Mutating a minibinder against a winged helix-turn-helix protein

The target is a winged helix-turn-helix domain-containing protein from Bacillales, possibly a single domain of it.

Target sequence: EEQLVIGDLTLQQAYMEVIVNDKTMMLPNKEFQLLFLLATNKKQILTREHLIEKISGFDYEGDERTVDVHIKRLRQRLAQLHSNVTIKTVRGQGYNV

Starting minibinder: SLERVAKAAFNSANYTPEEAQAIIAKSGDEGAIMEFKAKIGKHAIRFLKKNGVSLKEMLKYVESEKDKDPTMKLIYETLLAALAQ

Predicted structure:
Amino acid sequence: EEQLVIGDLTLQQAYMEVIVNDKTMMLPNKEFQLLFLLATNKKQILTREHLIEKISGFDYEGDERTVDVHIKRLRQRLAQLHSNVTIKTVRGQGYNV
Amino acid sequence: SLERVAKAAFNSANYTPEEAQAIIAKSGDEGAIMEFKAKIGKHAIRFLKKNGVSLKEMLKYVESEKDKDPTMKLIYETLLAALAQ
Repeated sequence: EEQLVIGDLTLQQAYMEVIVNDKTMMLPNKEFQLLFLLATNKKQILTREHLIEKISGFDYEGDERTVDVHIKRLRQRLAQLHSNVTIKTVRGQGYNV
Repeated sequence: SLERVAKAAFNSANYTPEEAQAIIAKSGDEGAIMEFKAKIGKHAIRFLKKNGVSLKEMLKYVESEKDKDPTMKLIYETLLAALAQ
């Protein structure tokens, strides 16, 4: 099972789980994969187009929510977990962590 | 745990149970609701197969929990909807 640590987050891919300290939250798969992709490319700005391309394979049934909507929801989940990790918007370019 | 697996299988369809319940609550179309549940259930069955978890055992588990937990009830309904296809 693939696991990744970034800041105070542990990302466990098997069940789409994010762990902060002793709290665990299971994310919808597309949100999880987006966070995992940003974390794998830590500090690199990933364009919306790149993010769409990489996560589109998880949309078997036509999930029409945009990358921006998924980012908004991810920020809410990180805030709920009290994580010190911030997803940054780089105006005109995309997102990074 | 079978609870953790059930929830992961559901979430593999890109919705949490809470989000799915909200979508269902806004719909007045029983046919559309069943179609939505079936789509989620198909993702869940795919996830169970990929992770080597028996569909029969999962159905038995979520059925036993459905009256205790609205999330398990929804998961059960999505699996049944998918199997009715």

All structures and binding outcomes here are computed predictions, and none comes from an experiment.

The first candidate carries R4I, and predicted affinity decreases sharply. In the parent, which is the best design so far, Arg4 of the binder's first helix lies against target Tyr15 and forms a salt bridge with target Glu17. Isoleucine is shorter and uncharged, so it cannot make that bridge. This is a plausible cause, although the candidate has no reliable bound structure to inspect.

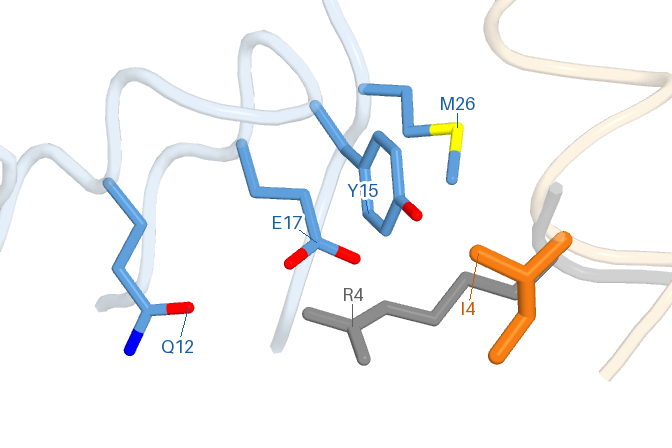
R4I near target Gln12, Tyr15, Glu17 and Met26, with the old side chain in gray, the new one in orange and target residues in blue. Each close-up shows one of several predicted models, with close polar atoms joined by dashes; the discussion ignores those that don't recur across predictions.

N11D is predicted to be strongly deleterious. Asn11, also in the first helix, rests on target Met26 and Leu27 and hydrogen bonds to their backbone, while its own backbone bonds to that of target Asn29. The candidate cannot be placed on the target with confidence. Aspartate has nearly the same shape as asparagine, so the likely problem is a negative charge against nonpolar side chains and backbone carbonyls.

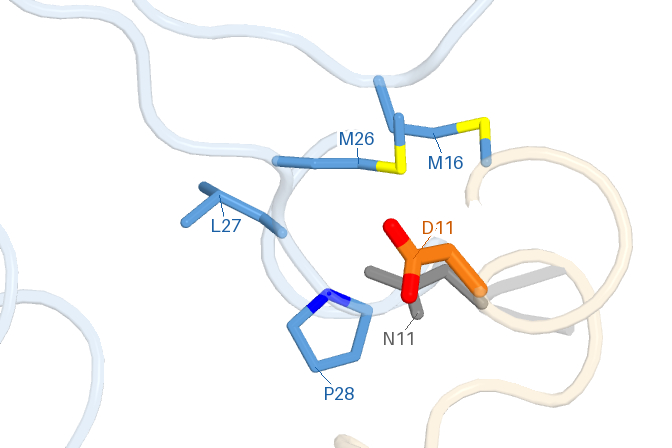
N11D laid onto the earlier design's pose, beside target Met16, Met26, Leu27 and Pro28.

With V5A+N11V, predicted binding is essentially unchanged, and the parent stays. Val11 gives up the side-chain hydrogen bonds but keeps the contacts with target Met26 and Leu27 and the backbone bond to Asn29. In the same helix, Ala5 settles against target Tyr15, which Val5 only grazed. The mutations could offset each other, but position 11 appears to tolerate a nonpolar side chain.

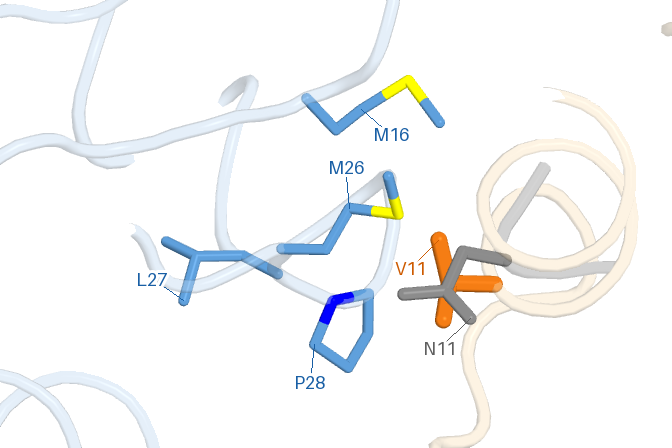
N11V with target Met16, Met26, Leu27 and Pro28.

A8V makes the modelled interface deteriorate severely. Ala8, in the first helix, sits against both Tyr15 and Met26 of the target, and with valine no credible binding mode emerges. The space is probably too tight for anything much larger than a methyl group.

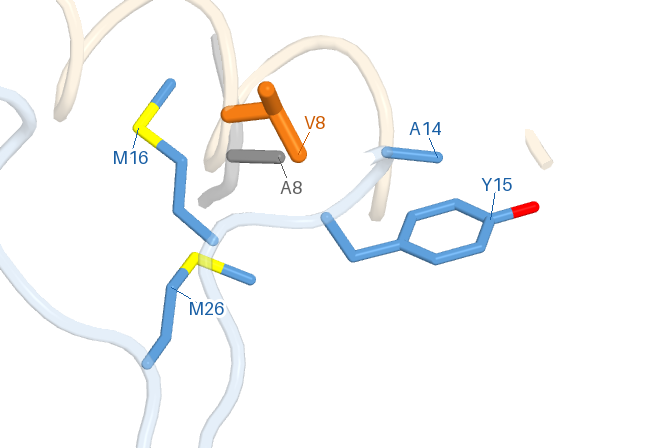
A8V with target Ala14, Tyr15, Met16 and Met26.

The N14E+E19N candidate is expected to be a much weaker binder. In the parent, Asn14 in the loop after the first helix hydrogen bonds to the backbone of target Lys30 and Phe58. Glu19, in the second helix, forms salt bridges with target Arg65, Arg73 and Arg77, despite the like charge of target Glu31 nearby. Glutamate at 14 cannot donate side-chain hydrogen bonds, and asparagine at 19 has no charge. The complex is too uncertain to interpret, and either change could be responsible.

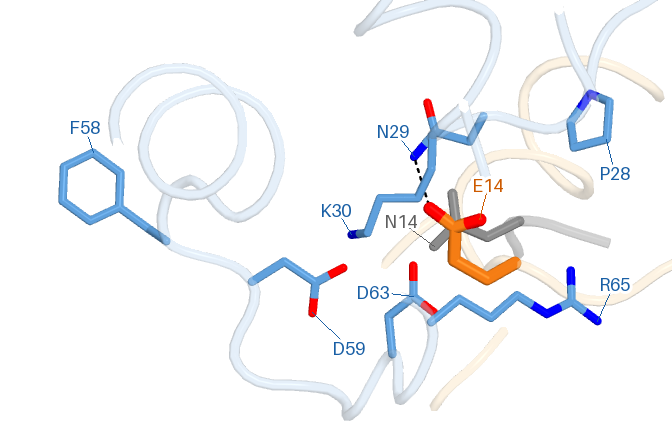
N14E with target residues including Asn29, Lys30, Phe58 and Arg65.

F47W is predicted to be beneficial, and this candidate becomes the parent. Phe47, in the third helix, touches target Tyr15 and Met16. Trp47 keeps only the Tyr15 contact, but binder Val5 now also leans on that ring. The larger indole may help enclose the target tyrosine more snugly.

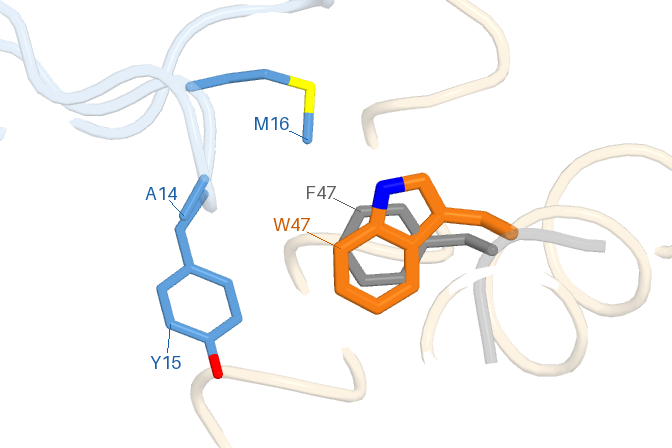
F47W with target Ala14, Tyr15 and Met16.

For A8E, predicted binding is greatly reduced. The close fit of Ala8 against target Tyr15 and Met26 gives way to a complex that cannot be modelled dependably. Glutamate brings both bulk and charge to a nonpolar spot, and since valine also fares badly there, bulk alone may be enough.

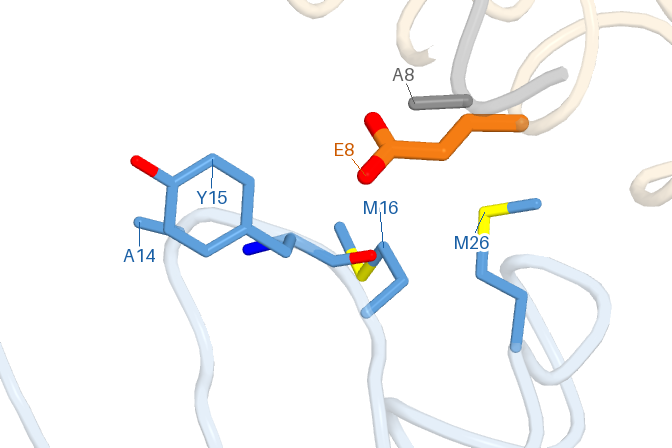
A8E with target Ala14, Tyr15, Met16 and Met26.

With V5I+N11Y, predicted affinity increases greatly, and both mutations join F47W in the new parent. Ile5 keeps the contact with target Tyr15 using a slightly larger side chain. Tyr11 lies across target Met26, Leu27 and Pro28, losing asparagine's side-chain hydrogen bonds but retaining the backbone bond to Asn29. The third helix also engages a target loop more fully: binder Lys39 hydrogen bonds to the backbone of Gly62, Lys42 meets Glu61, and His43 reaches Asp59. Better filling of nonpolar surface is a reasonable explanation, though the gain cannot be assigned to either mutation alone.

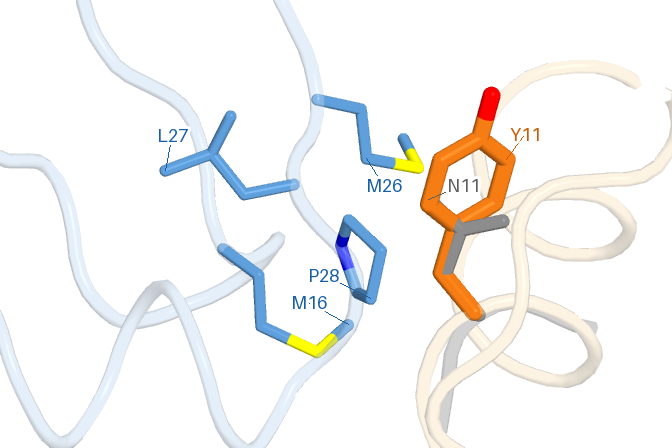
N11Y with target Met16, Met26, Leu27 and Pro28.

Y11H+E19Q is expected to give a far weaker binder. His11 keeps tyrosine's contacts, adds one with target Met16 and hydrogen bonds to the backbone of Met26. Gln19, however, only brushes target Arg65, Arg73 and Arg77, and binder His43 loses target Asp59. The missing salt bridges are the more obvious suspect, but the smaller, more polar ring at 11 may contribute.

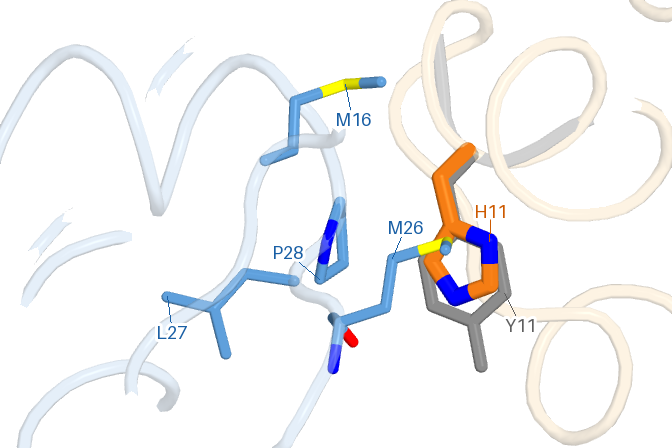
Y11H with target Met16, Met26, Leu27 and Pro28.

Under Y15F+E19D, the modelled interface deteriorates. The binder's own Tyr15, in the loop after the first helix, rests on target Arg65, and phenylalanine does the same. Asp19 still pairs with target Arg65 and Arg73 but no longer with Arg77, and the third helix loses contacts with target Tyr60, Glu61 and Gly62. The shorter acid may lack the necessary reach, although the missing hydroxyl at 15 could also matter.

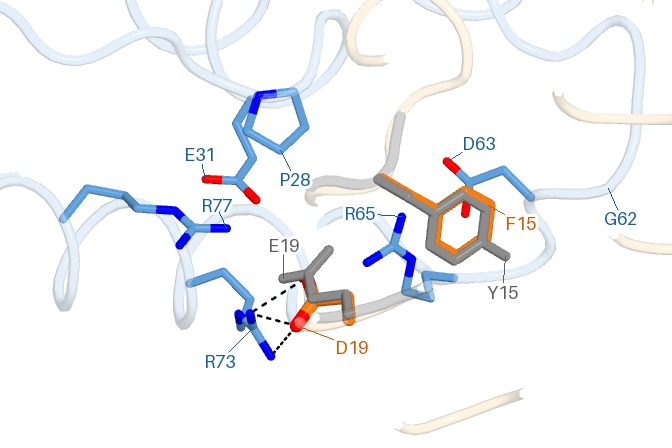
E19D and Y15F with target residues including Glu31, Arg65, Arg73 and Arg77.

E19Y is predicted to be highly deleterious. Tyr19 lies against target Arg65 and Arg73 and hydrogen bonds to the latter, but the salt bridges are gone, as is the contact of binder His43 with target Asp59. Because this mutation is made alone, it is the clearest evidence that the arginine cluster prefers a negative charge to a neutral partner.

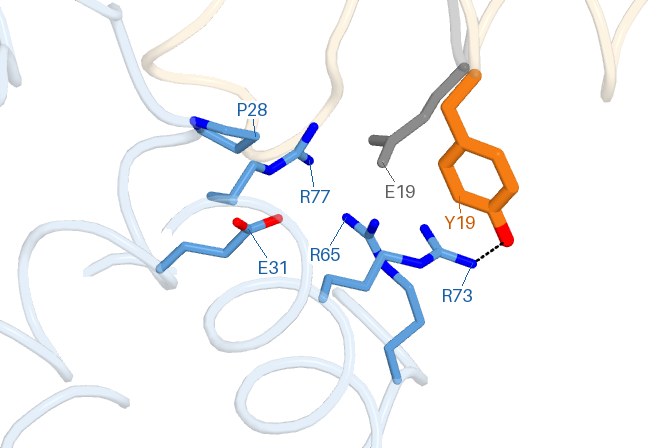
E19Y with target Pro28, Glu31, Arg65, Arg73 and Arg77.

Predicted affinity for A8M+R46K decreases steeply. Met8 touches target Met16 as well as Tyr15 and Met26, but binder Trp47 comes away from target Tyr15. In the third helix, Lys46 hardly reaches target Tyr60, on which Arg46 rested. Crowding at position 8 would fit the valine and glutamate results, though the lysine may share the blame.

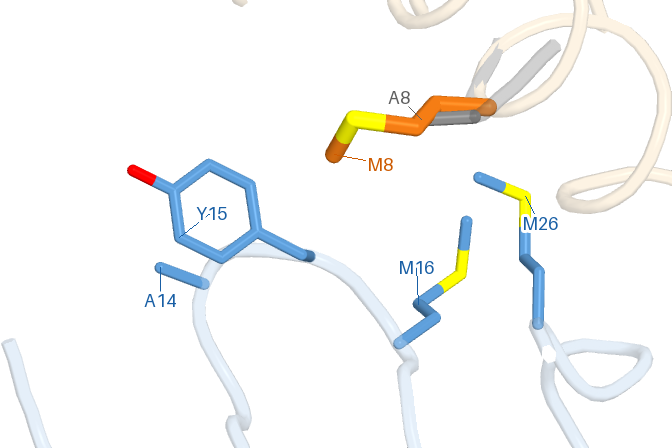
A8M with target Ala14, Tyr15, Met16 and Met26.

R4K+E19Q leaves predicted binding much reduced. Lys4 preserves both the contact with target Tyr15 and the salt bridge to Glu17, whereas Gln19 again makes only glancing contact with the target arginines. Glutamine is about as long as glutamate, so lost charge is the likeliest cause. Whether lysine fully replaces arginine at 4 remains open.

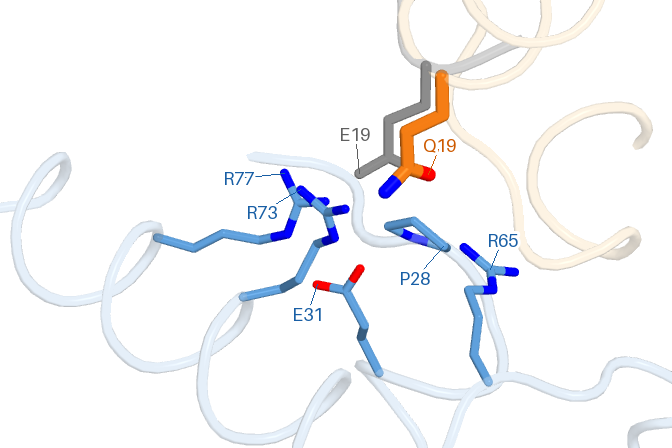
E19Q with target Pro28, Glu31, Arg65, Arg73 and Arg77.

The R46K+W47F candidate is expected to be a weaker binder. Here Lys46 stays on target Tyr60, and Phe47 keeps target Tyr15 while regaining Met16. The contacts do not explain the decline, but its direction agrees with the earlier advantage of tryptophan over phenylalanine.

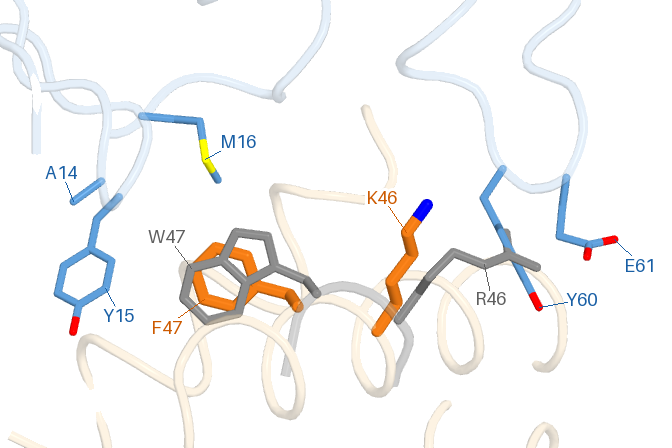
W47F and R46K with target Ala14, Tyr15, Met16, Tyr60 and Glu61.

With Y11A, the modelled interface deteriorates markedly. Ala11 touches target Met16 and Met26 and keeps the backbone bond to Asn29, but no longer covers Leu27 or Pro28. Farther away, binder Asn14 loses its bond to target Phe58, and binder Lys39 and Lys42 leave target Glu61. This single mutation suggests that the tyrosine side chain both covers its own patch and steadies other parts of the interface.

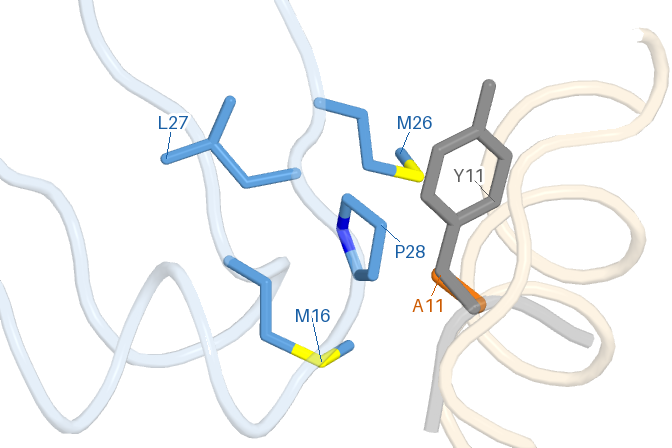
Y11A with target Met16, Met26, Leu27 and Pro28.

I5M+K42T is predicted to be deleterious. Met5 still lies on target Tyr15, but Thr42 makes no stable contact where Lys42 met target Glu61, and binder Lys39 loses its bond to target Gly62. A looser hold on this acidic loop could account for the result, as could a poorer fit of the flexible methionine.

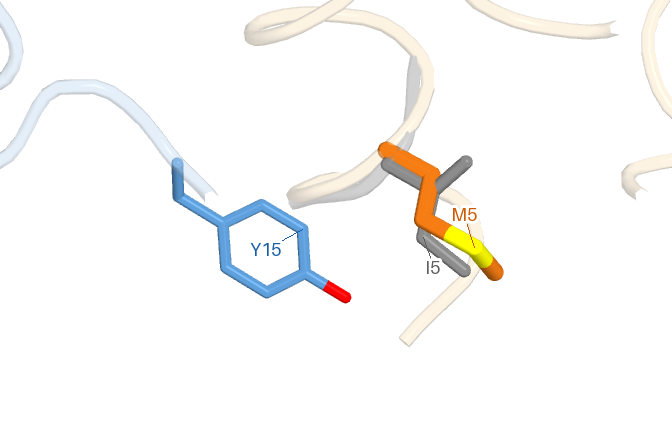
I5M beside target Tyr15.

For I5N+T16Y, predicted affinity decreases. Asn5 trades nonpolar contact with target Tyr15 for a hydrogen bond. In the binder's loop, Tyr16 keeps threonine's contact with target Pro28 and adds hydrogen bonds to Glu31 and Arg77, while binder Glu19 loses its salt bridge to that same arginine. The new hydrogen bonds may be poor payment for the packing and charge pairing they replace.

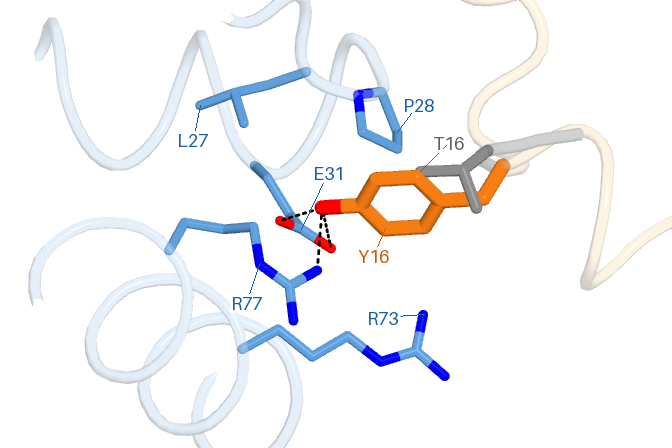
T16Y with target Leu27, Pro28, Glu31, Arg73 and Arg77.

Predicted binding is reduced by A44M+N51H. Neither of these third-helix positions has a lasting contact with the target, before or after mutation. Even so, binder Lys42 loses target Glu61 and binder His43 loses target Asp59. The effect is presumably indirect, perhaps through a shift in how the helix sits.

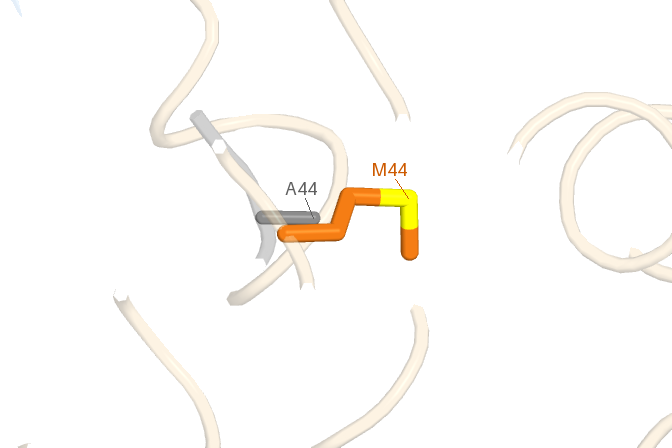
A44M, with no target residue close enough to be drawn.

With Y11F+S12Y, the modelled interface deteriorates. Phe11 reproduces tyrosine's contacts, and the neighbouring Tyr12 rests on target Asn29, which Ser12 scarcely touched. However, binder Lys39, Lys42 and His43 lose the contacts with target Gly62, Glu61 and Asp59 that arrived with V5I+N11Y. Added bulk at 12 may displace the binder, or the hydroxyl at 11 may matter, and this candidate cannot distinguish the two.

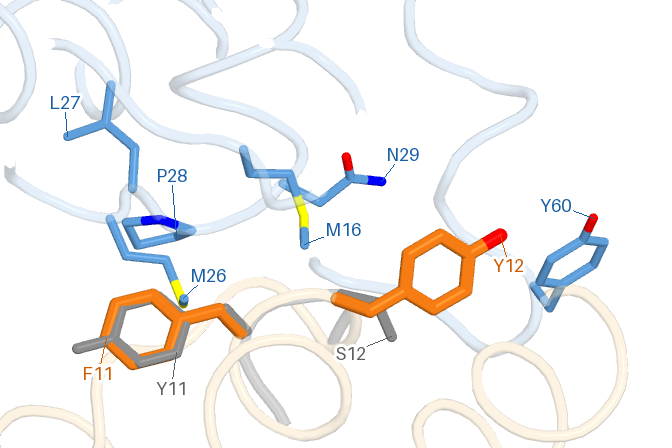
Y11F and S12Y with target Met16, Met26, Leu27, Pro28, Asn29 and Tyr60.

The best design overall is V5I+N11Y+F47W. Its interface is modelled with confidence, and it is expected to be a much stronger binder than the starting design.

Final minibinder: SLERIAKAAFYSANYTPEEAQAIIAKSGDEGAIMEFKAKIGKHAIRWLKKNGVSLKEMLKYVESEKDKDPTMKLIYETLLAALAQ

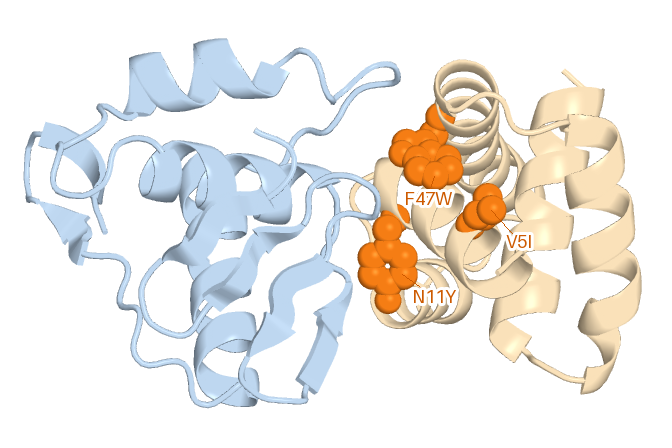
The whole final complex, with the target in pale blue, the binder in pale orange and the side chains that differ from the start as orange spheres.

Around target Tyr15 and Met26, the predictions favor close nonpolar packing: tryptophan at binder position 47, isoleucine at 5 (introduced together with Tyr11) and a small alanine at 8. Position 4 appears to need a long, positive side chain that can lie along target Tyr15 and pair with Glu17. Over target Met26, Leu27 and Pro28, they favor tyrosine at binder position 11.

At target Arg65, Arg73 and Arg77, the predictions favor glutamate at binder position 19, apparently for both its charge and its reach. They also support keeping binder Asn14, which bonds to the target backbone, and Lys39, Lys42, His43 and Arg46 along the target loop from Asp59 to Gly62. That evidence is less direct, because these residues were changed only in combination or not at all.

The changes to avoid, on these predictions, are enlarging position 8, putting aspartate or alanine at 11, and removing the charge at 4 or 19. Extra contacts or hydrogen bonds are no guarantee of higher predicted affinity, especially when they come at the cost of a salt bridge or disturb packing elsewhere.